Scientist: The target is a bacterial DUF2188 domain-containing protein, or possibly one domain of it, with this sequence: MVSDAVELFVLRNGDRWTVMSDGIVRGRFDYKIDAEEAAIRMAKGARAKGRPSGVMSPDGGSQMRQVWPN

The starting design is an 86-residue minibinder: SNEELLKSADEKIELMKKQIKEIKSPKDRKILEGVLALFQGVRKFAEETVKKGKTPENQKTVADAGELLGQLFFIFQKLFKKMMAQ

A model of the two together, with the target as the first chain:
């Protein structure tokens, strides 16, 4: 089991969007797509350094889904 | 209600504090403490907004904060379960 995997979360915060990983806010964005793109870049960066990673984002309801890898 | 939201958040904070004490890894504990700190900050912001008065704008802000609290609690539980399975 990979113990050092990182999951990036896109969170809706009012009218803004936040990216979080490892309990730390990584960025704030005006638009969901910008937050998702930034999270995907961070996840790809983590994989380049040998850490498995993925991105979770809300899908319009109360559920979160994996948006990368897709 | 606003009161139910704040009471529920307080109960979750106490649960998360107890769960953190079960984590042996200092790195994992720090991650969960980060998520808890964000949760507590959002709860404080929600409470301050409730005190400003019950306007439509304030109620939307409180509802948005409640949604964020739910997301943070979900994330906390997902991470905690994974850490305890190691």
């Amino acid at each position: 089991m990979v113990s050092d995997a990182v999951e990036l979360f896109v969170l809706r915060n009012g009218d803004r969007w936040t990216v979080m990983s490892d309990g730390i806010v990584r960025g704030r964005f005006d638009y969901k797509i910008d937050a998702e793109e930034a999270a995907i870049r961070m996840a790809k960066g983590a994989r380049a350094k040998g850490r498995p990673s993925g991105v979770m984002s809300p899908d319009g309801g109360s559920q979160m889904r994996q948006v990368w890898p897709n | 209600s606003n009161e139910e939201l704040l009471k529920s958040a307080d109960e979750k904070i106490e649960l998360m504090k107890k769960q953190i004490k079960e984590i042996k890894s200092p790195k994992d504990r720090k991650i969960l403490e980060g998520v808890l700190a964000l949760f507590q900050g959002v709860r404080k912001f929600a409470e301050e907004t409730v005190k400003k008065g019950k306007t439509p704008e304030n109620q939307k802000t409180v509802a948005d904060a409640g949604e964020l609290l739910g997301q943070l609690f979900f994330i906390f539980q997902k991470l905690f379960k994974k850490m305890m399975a190691q």

Where do the two meet?

Colleague: The binder lays helices 2 and 3 across the target's strands and neighboring loops. Binder L38, L68, L72, F74 and I75 cover a largely nonpolar patch that includes target F9, L11, M20, V25 and M64. Beside it, binder K60 and E67 form salt bridges with target D15 and R12, respectively. These structures and all the binding effects, however plausible, are computed rather than measured.

Scientist: What does F74G do, in helix 3?

Colleague: It comes out far behind in the prediction. The binder's phenylalanine rests against target M64, and with glycine the model finds no reliable placement for the binder. Glycine removes the side chain and tends to loosen a helix, so either effect could be responsible.

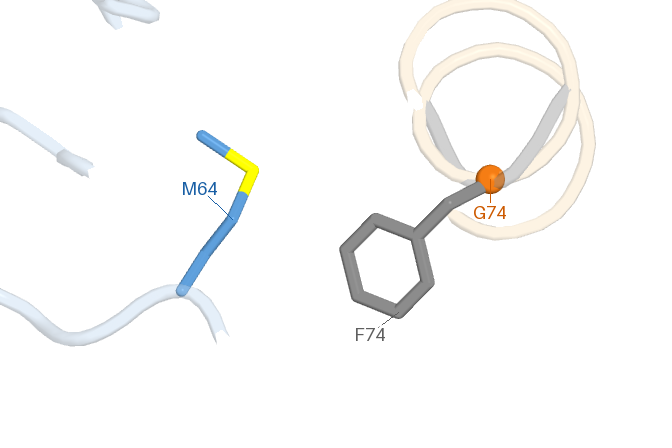
F74G is overlaid on the earlier design's pose near target M64, with the old side chain in gray, the new residue in orange and the target's residues in blue. These views use one predicted model apiece and draw its polar contacts as dashes; some don't hold up in repeat predictions, and the text doesn't count them.

Scientist: And Q86S, at the binder's C-terminus?

Colleague: The prediction is essentially unchanged. Glutamine lies against target S3, while serine only grazes target V2. This contact between chain ends seems to matter little, and the starting design remains the current lead.

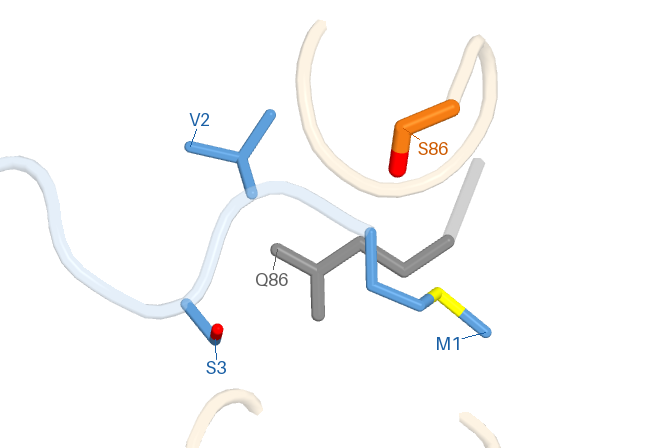
Q86S is shown with target M1, V2 and S3.

Scientist: How does I31F fare, in helix 2?

Colleague: The calculation strongly disfavors it. Binder I31 sits against D22 in a target loop, and the mutant has no dependable pose. A rigid aromatic ring may be hard to accommodate there.

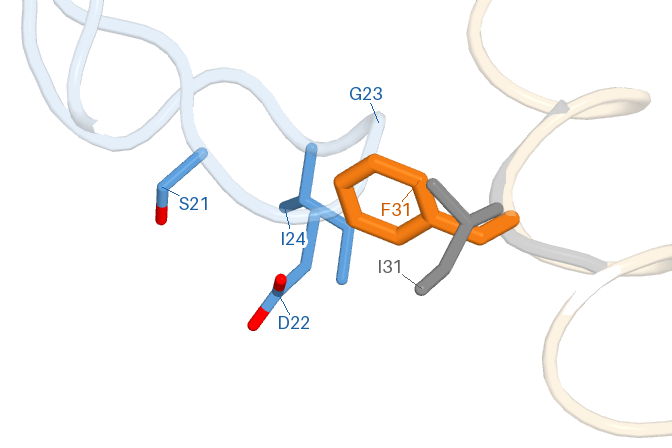
I31F is laid onto the earlier pose beside target S21, D22, G23 and I24.

Scientist: What about V35H, a turn along that helix?

Colleague: It comes out level with the current lead. Valine just brushes target M20 and G23, whereas histidine presses against both and hydrogen-bonds to the G23 backbone. The cost of taking a polar ring out of water may cancel that gain. Valine stays.

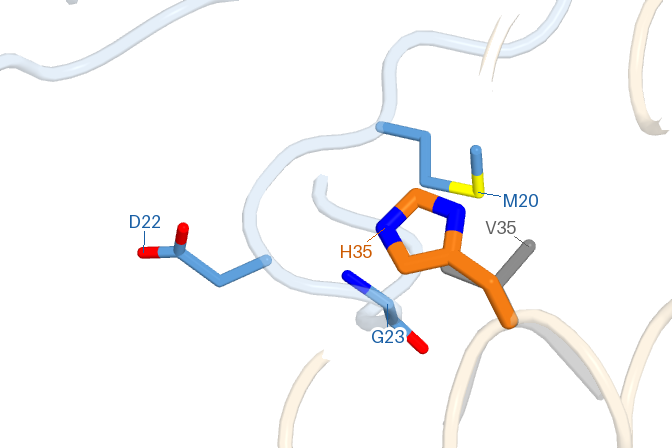
V35H appears with target M20, D22 and G23.

Scientist: What happens with D64Y, in helix 3?

Colleague: That mutant is much less likely to bind, by the model. The binder's aspartate nestles against target G14, and no convincing complex emerges with tyrosine. Glycine lets a partner approach its backbone closely, so there may be too little room for a large ring.

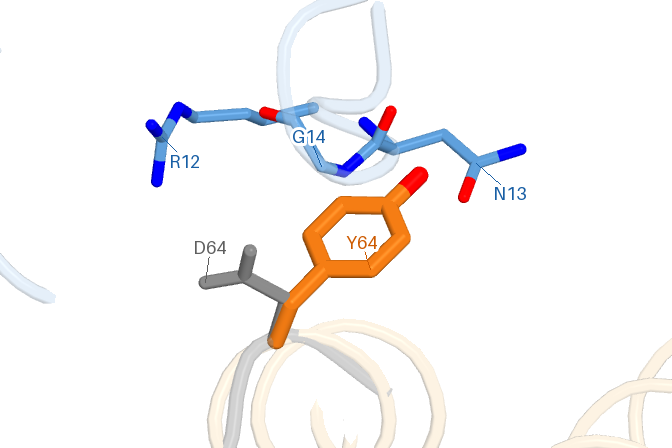
D64Y is superimposed on the earlier pose near target R12, N13 and G14.

Scientist: And F74H?

Colleague: It comes out behind, though by less than F74G. The phenylalanine's contact with target M64 gives way to an uncertain binding arrangement. Histidine keeps a flat ring, but a smaller, more polar one, probably a poorer partner for methionine.

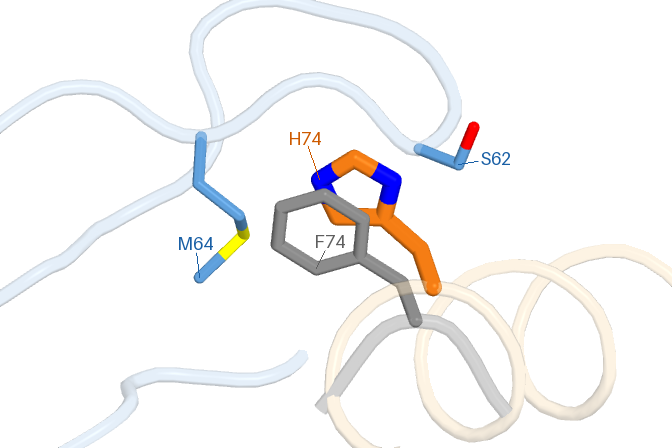
F74H is seen with target S62 and M64.

Scientist: What does F74E give?

Colleague: It is computed to be very unfavorable. The binder cannot be placed with confidence once glutamate replaces the ring that covers target M64. Burying a charge against a nonpolar side chain is generally costly, which may be the problem here.

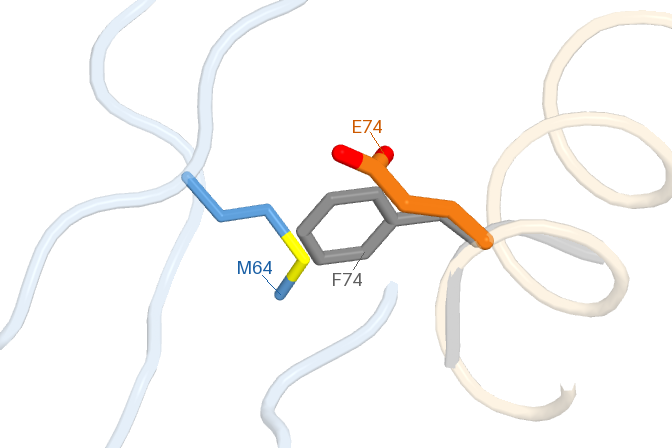
F74E is overlaid on the earlier pose next to target M64.

Scientist: How about I31L?

Colleague: It falls far behind in the prediction. Isoleucine leans on target D22, while the leucine mutant has no trustworthy pose. The two residues are the same size, so bulk alone cannot explain both this and I31F. Isoleucine's branch close to the backbone may be what fits.

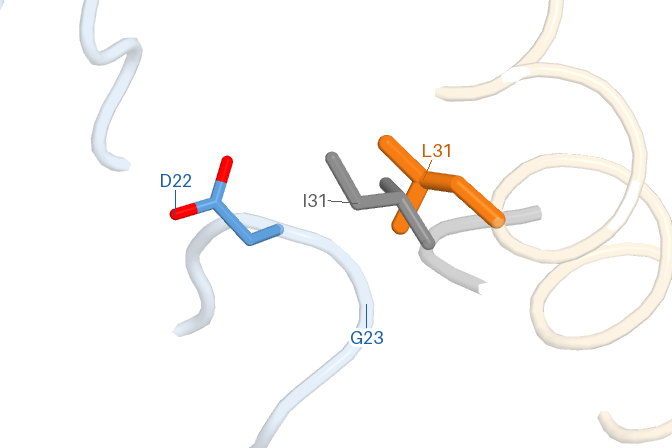
I31L is shown beside target D22 and G23.

Scientist: What is the result for A37S, in helix 2?

Colleague: The calculation favors it, and this mutant becomes the current lead. Neither alanine nor serine makes a lasting contact with the target, so the contacts do not explain the gain.

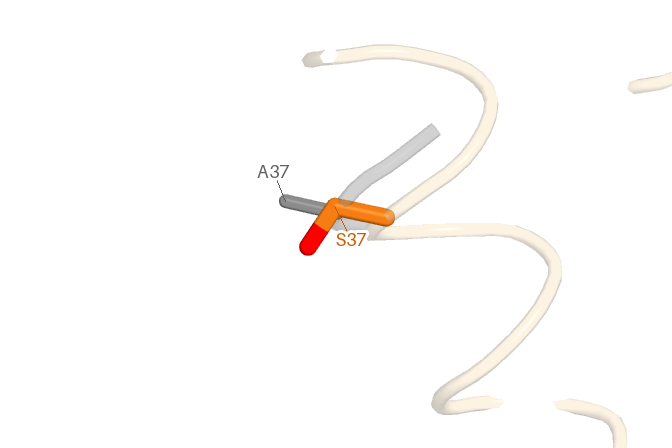
A37S is shown with no target residue close enough to be drawn.

Scientist: With S37 in place, what does F74I do?

Colleague: It makes binding much less likely, by the model. Phenylalanine meets target M64, but isoleucine leaves the binder without a settled position. Being nonpolar is apparently insufficient here; the reach and broad face of the ring probably matter too.

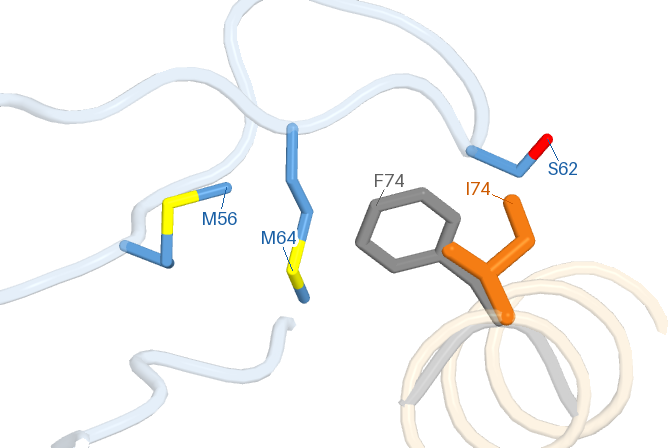
F74I is laid onto the earlier pose among target M56, S62 and M64.

Scientist: And L72I, also in helix 3?

Colleague: That replacement is heavily disfavored by the calculation. Binder L72 lies against target M20, and the mutant yields no reliable complex. Moving the branch toward the backbone may spoil the fit or strain the helix. Position 31 prefers the opposite isomer, so the two cannot be treated as interchangeable.

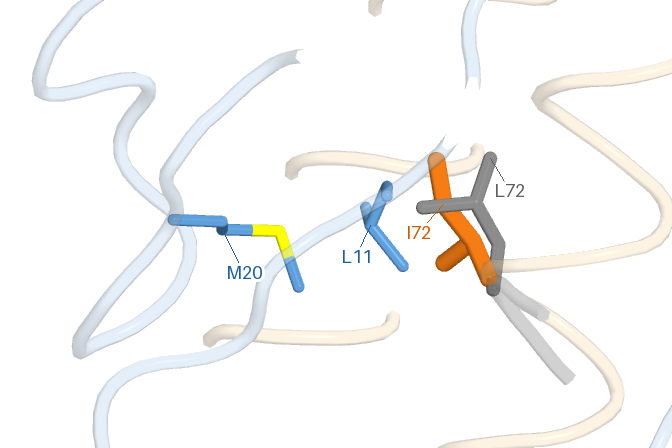
L72I appears alongside target L11 and M20.

Scientist: How does I75T compare with the current lead?

Colleague: It comes out far behind in the prediction. In the current lead, I75 touches target F9, L11, M20 and M64, while threonine keeps only F9 and M20. A plausible cause is that its hydroxyl enters nonpolar surroundings without a good hydrogen-bond partner.

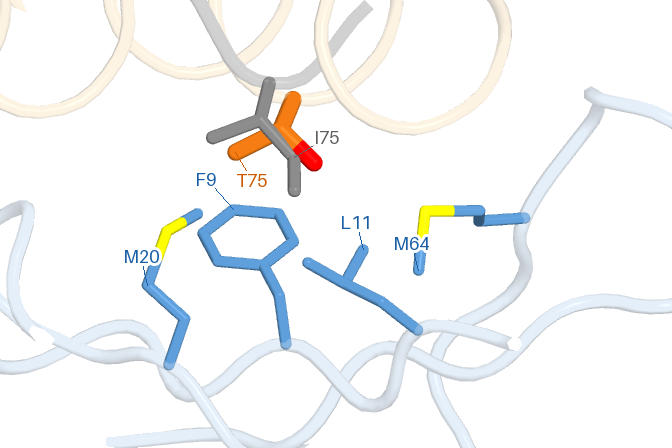
I75T is shown among target F9, L11, M20 and M64.

Scientist: And I75A?

Colleague: It comes out far ahead in the prediction and becomes the current lead, carrying A37S with it. Of isoleucine's target partners, alanine retains only F9. Elsewhere, however, binder V35 now settles against target M20, and binder F74 against target Q63. A small side chain may let the helices seat better, and alanine, unlike threonine, suits a helix and buries no hydroxyl. Lost contacts alone are therefore unlikely to explain I75T.

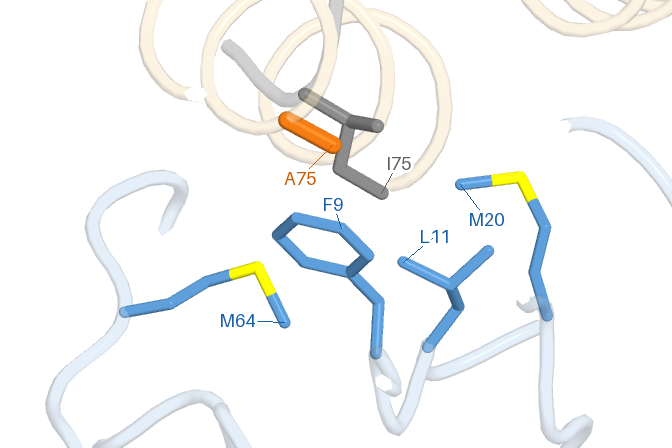
I75A is shown among target F9, L11, M20 and M64.

Scientist: What does Q71M do on that background?

Colleague: It is computed to be highly unfavorable. Binder Q71 now fits against target L11, R12, P58 and S62, and hydrogen-bonds to the backbones of R12 and G61. With methionine, the pose becomes uncertain. Methionine has similar length but no amide, which suggests that those hydrogen bonds help locate the binder.

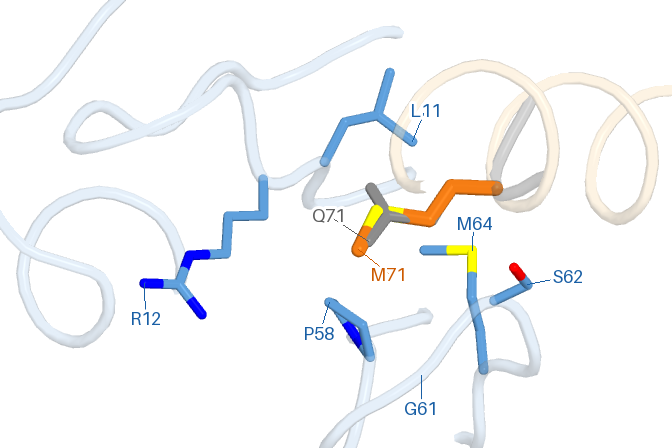
Q71M is overlaid on the earlier pose with target L11, R12, P58, G61, S62 and M64.

Scientist: What about the double replacement V42T/K78F?

Colleague: This mutant is more likely to bind, by the model, and both replacements join the current lead. Binder position 42, in helix 2, has no persistent target contact before or after. In helix 3, K78 touches target M56 at this stage, whereas F78 spans target E7, F9 and M56. A ring should suit those aromatic and methionine neighbors, but the replacements arrive together, so neither can take sole credit.

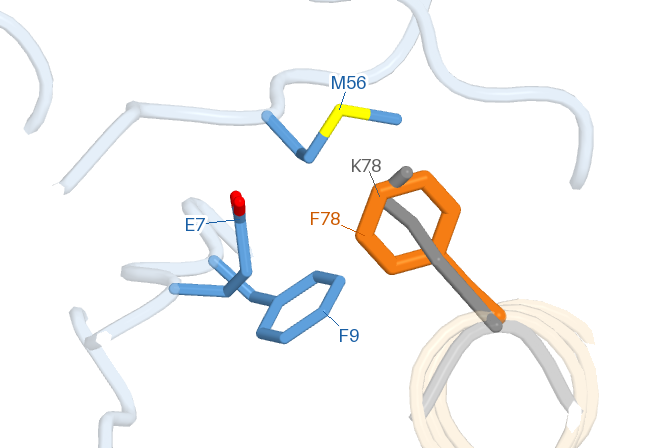
K78F is seen with target E7, F9 and M56.

Scientist: How does G70H fare, in helix 3?

Colleague: The calculation shows no real preference, so glycine stays. G70 scarcely reaches target S62, while histidine rests on it and hydrogen-bonds to its backbone. Meanwhile, binder F74 loses its contact with target Q63, so the gain and loss may offset each other.

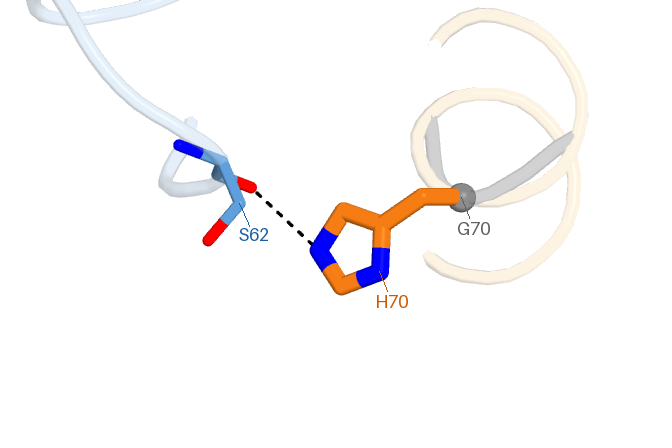
G70H appears next to target S62.

Scientist: And V35T/F78Y?

Colleague: The pair is computed to be about neutral and is not kept. Threonine meets target M20 as valine does, and tyrosine preserves the contacts with target E7, F9 and M56, although binder F74 loses touch with M56. The similar shapes seem to make the added hydroxyls tolerable, at least in combination.

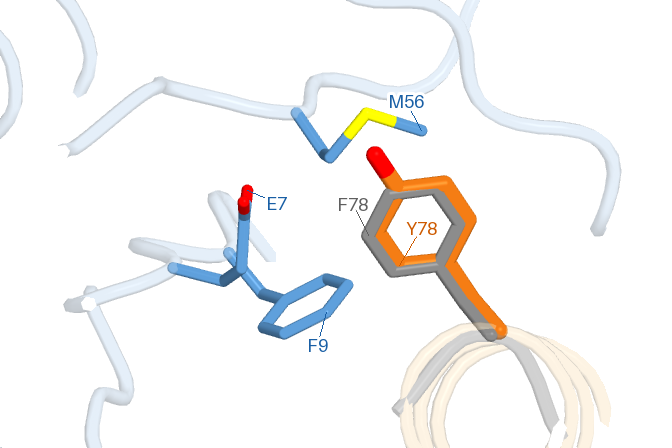
F78Y is shown with target E7, F9 and M56.

Scientist: What happens with F78L?

Colleague: It comes out about even in the prediction, and F78 stays. Leucine keeps target M56 but gives up E7 and F9, and binder F74 again parts from M56. The ring's wider coverage thus appears dispensable, another reason for caution in explaining V42T/K78F by those contacts.

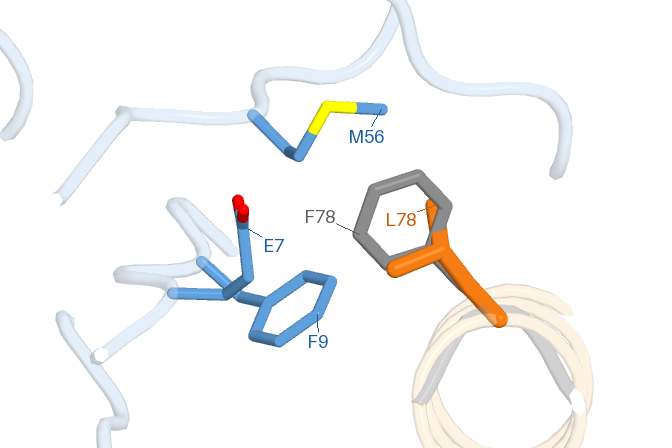
F78L is shown with target E7, F9 and M56.

Scientist: Which design is best overall?

Colleague: It is A37S/V42T/I75A/K78F, which comes out far ahead of the start in the prediction and has a confidently modelled interface. Its sequence is: SNEELLKSADEKIELMKKQIKEIKSPKDRKILEGVLSLFQGTRKFAEETVKKGKTPENQKTVADAGELLGQLFFAFQFLFKKMMAQ

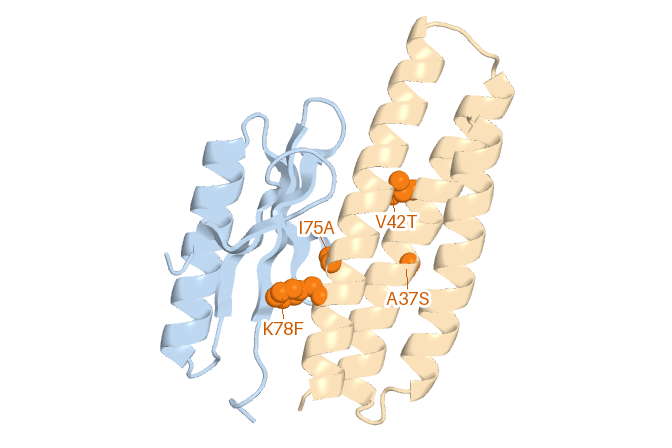
The whole final complex is shown with the target in pale blue, the binder in pale orange and the side chains that differ from the start as orange spheres.

Scientist: So what does this target want from a binder?

Colleague: The predictions favor a closely fitted nonpolar face over the target's strands. On the binder, that means phenylalanine at 74 against target M56, Q63 and M64, leucine at 72 against target M20, and a small alanine at 75 over target F9. Binder V35, L38, L68 and L79 extend that face. Position 78 accepts phenylalanine or leucine, and tyrosine alongside V35T. S37 is favored and T42 comes with F78, though neither has a steady target contact.

Around that face, the predictions favor isoleucine at 31 against target D22, compact aspartate over tyrosine at 64 against target G14, and glutamine at 71, hydrogen-bonded to the backbone of target R12. In the final model, binder K27, K60 and K82 form salt bridges with target D4, D15 and E7, respectively, although no mutant tests their value.

The calculations argue against glycine, histidine, glutamate or isoleucine at 74, threonine at 75, methionine at 71, phenylalanine at 31, and exchanging leucine and isoleucine at 31 or 72. Extra hydrogen bonds from histidine at 35 or 70 bring no computed benefit. What they appear to favor is side chains whose shape and polarity let both helices settle onto the target, even when that calls for a smaller residue.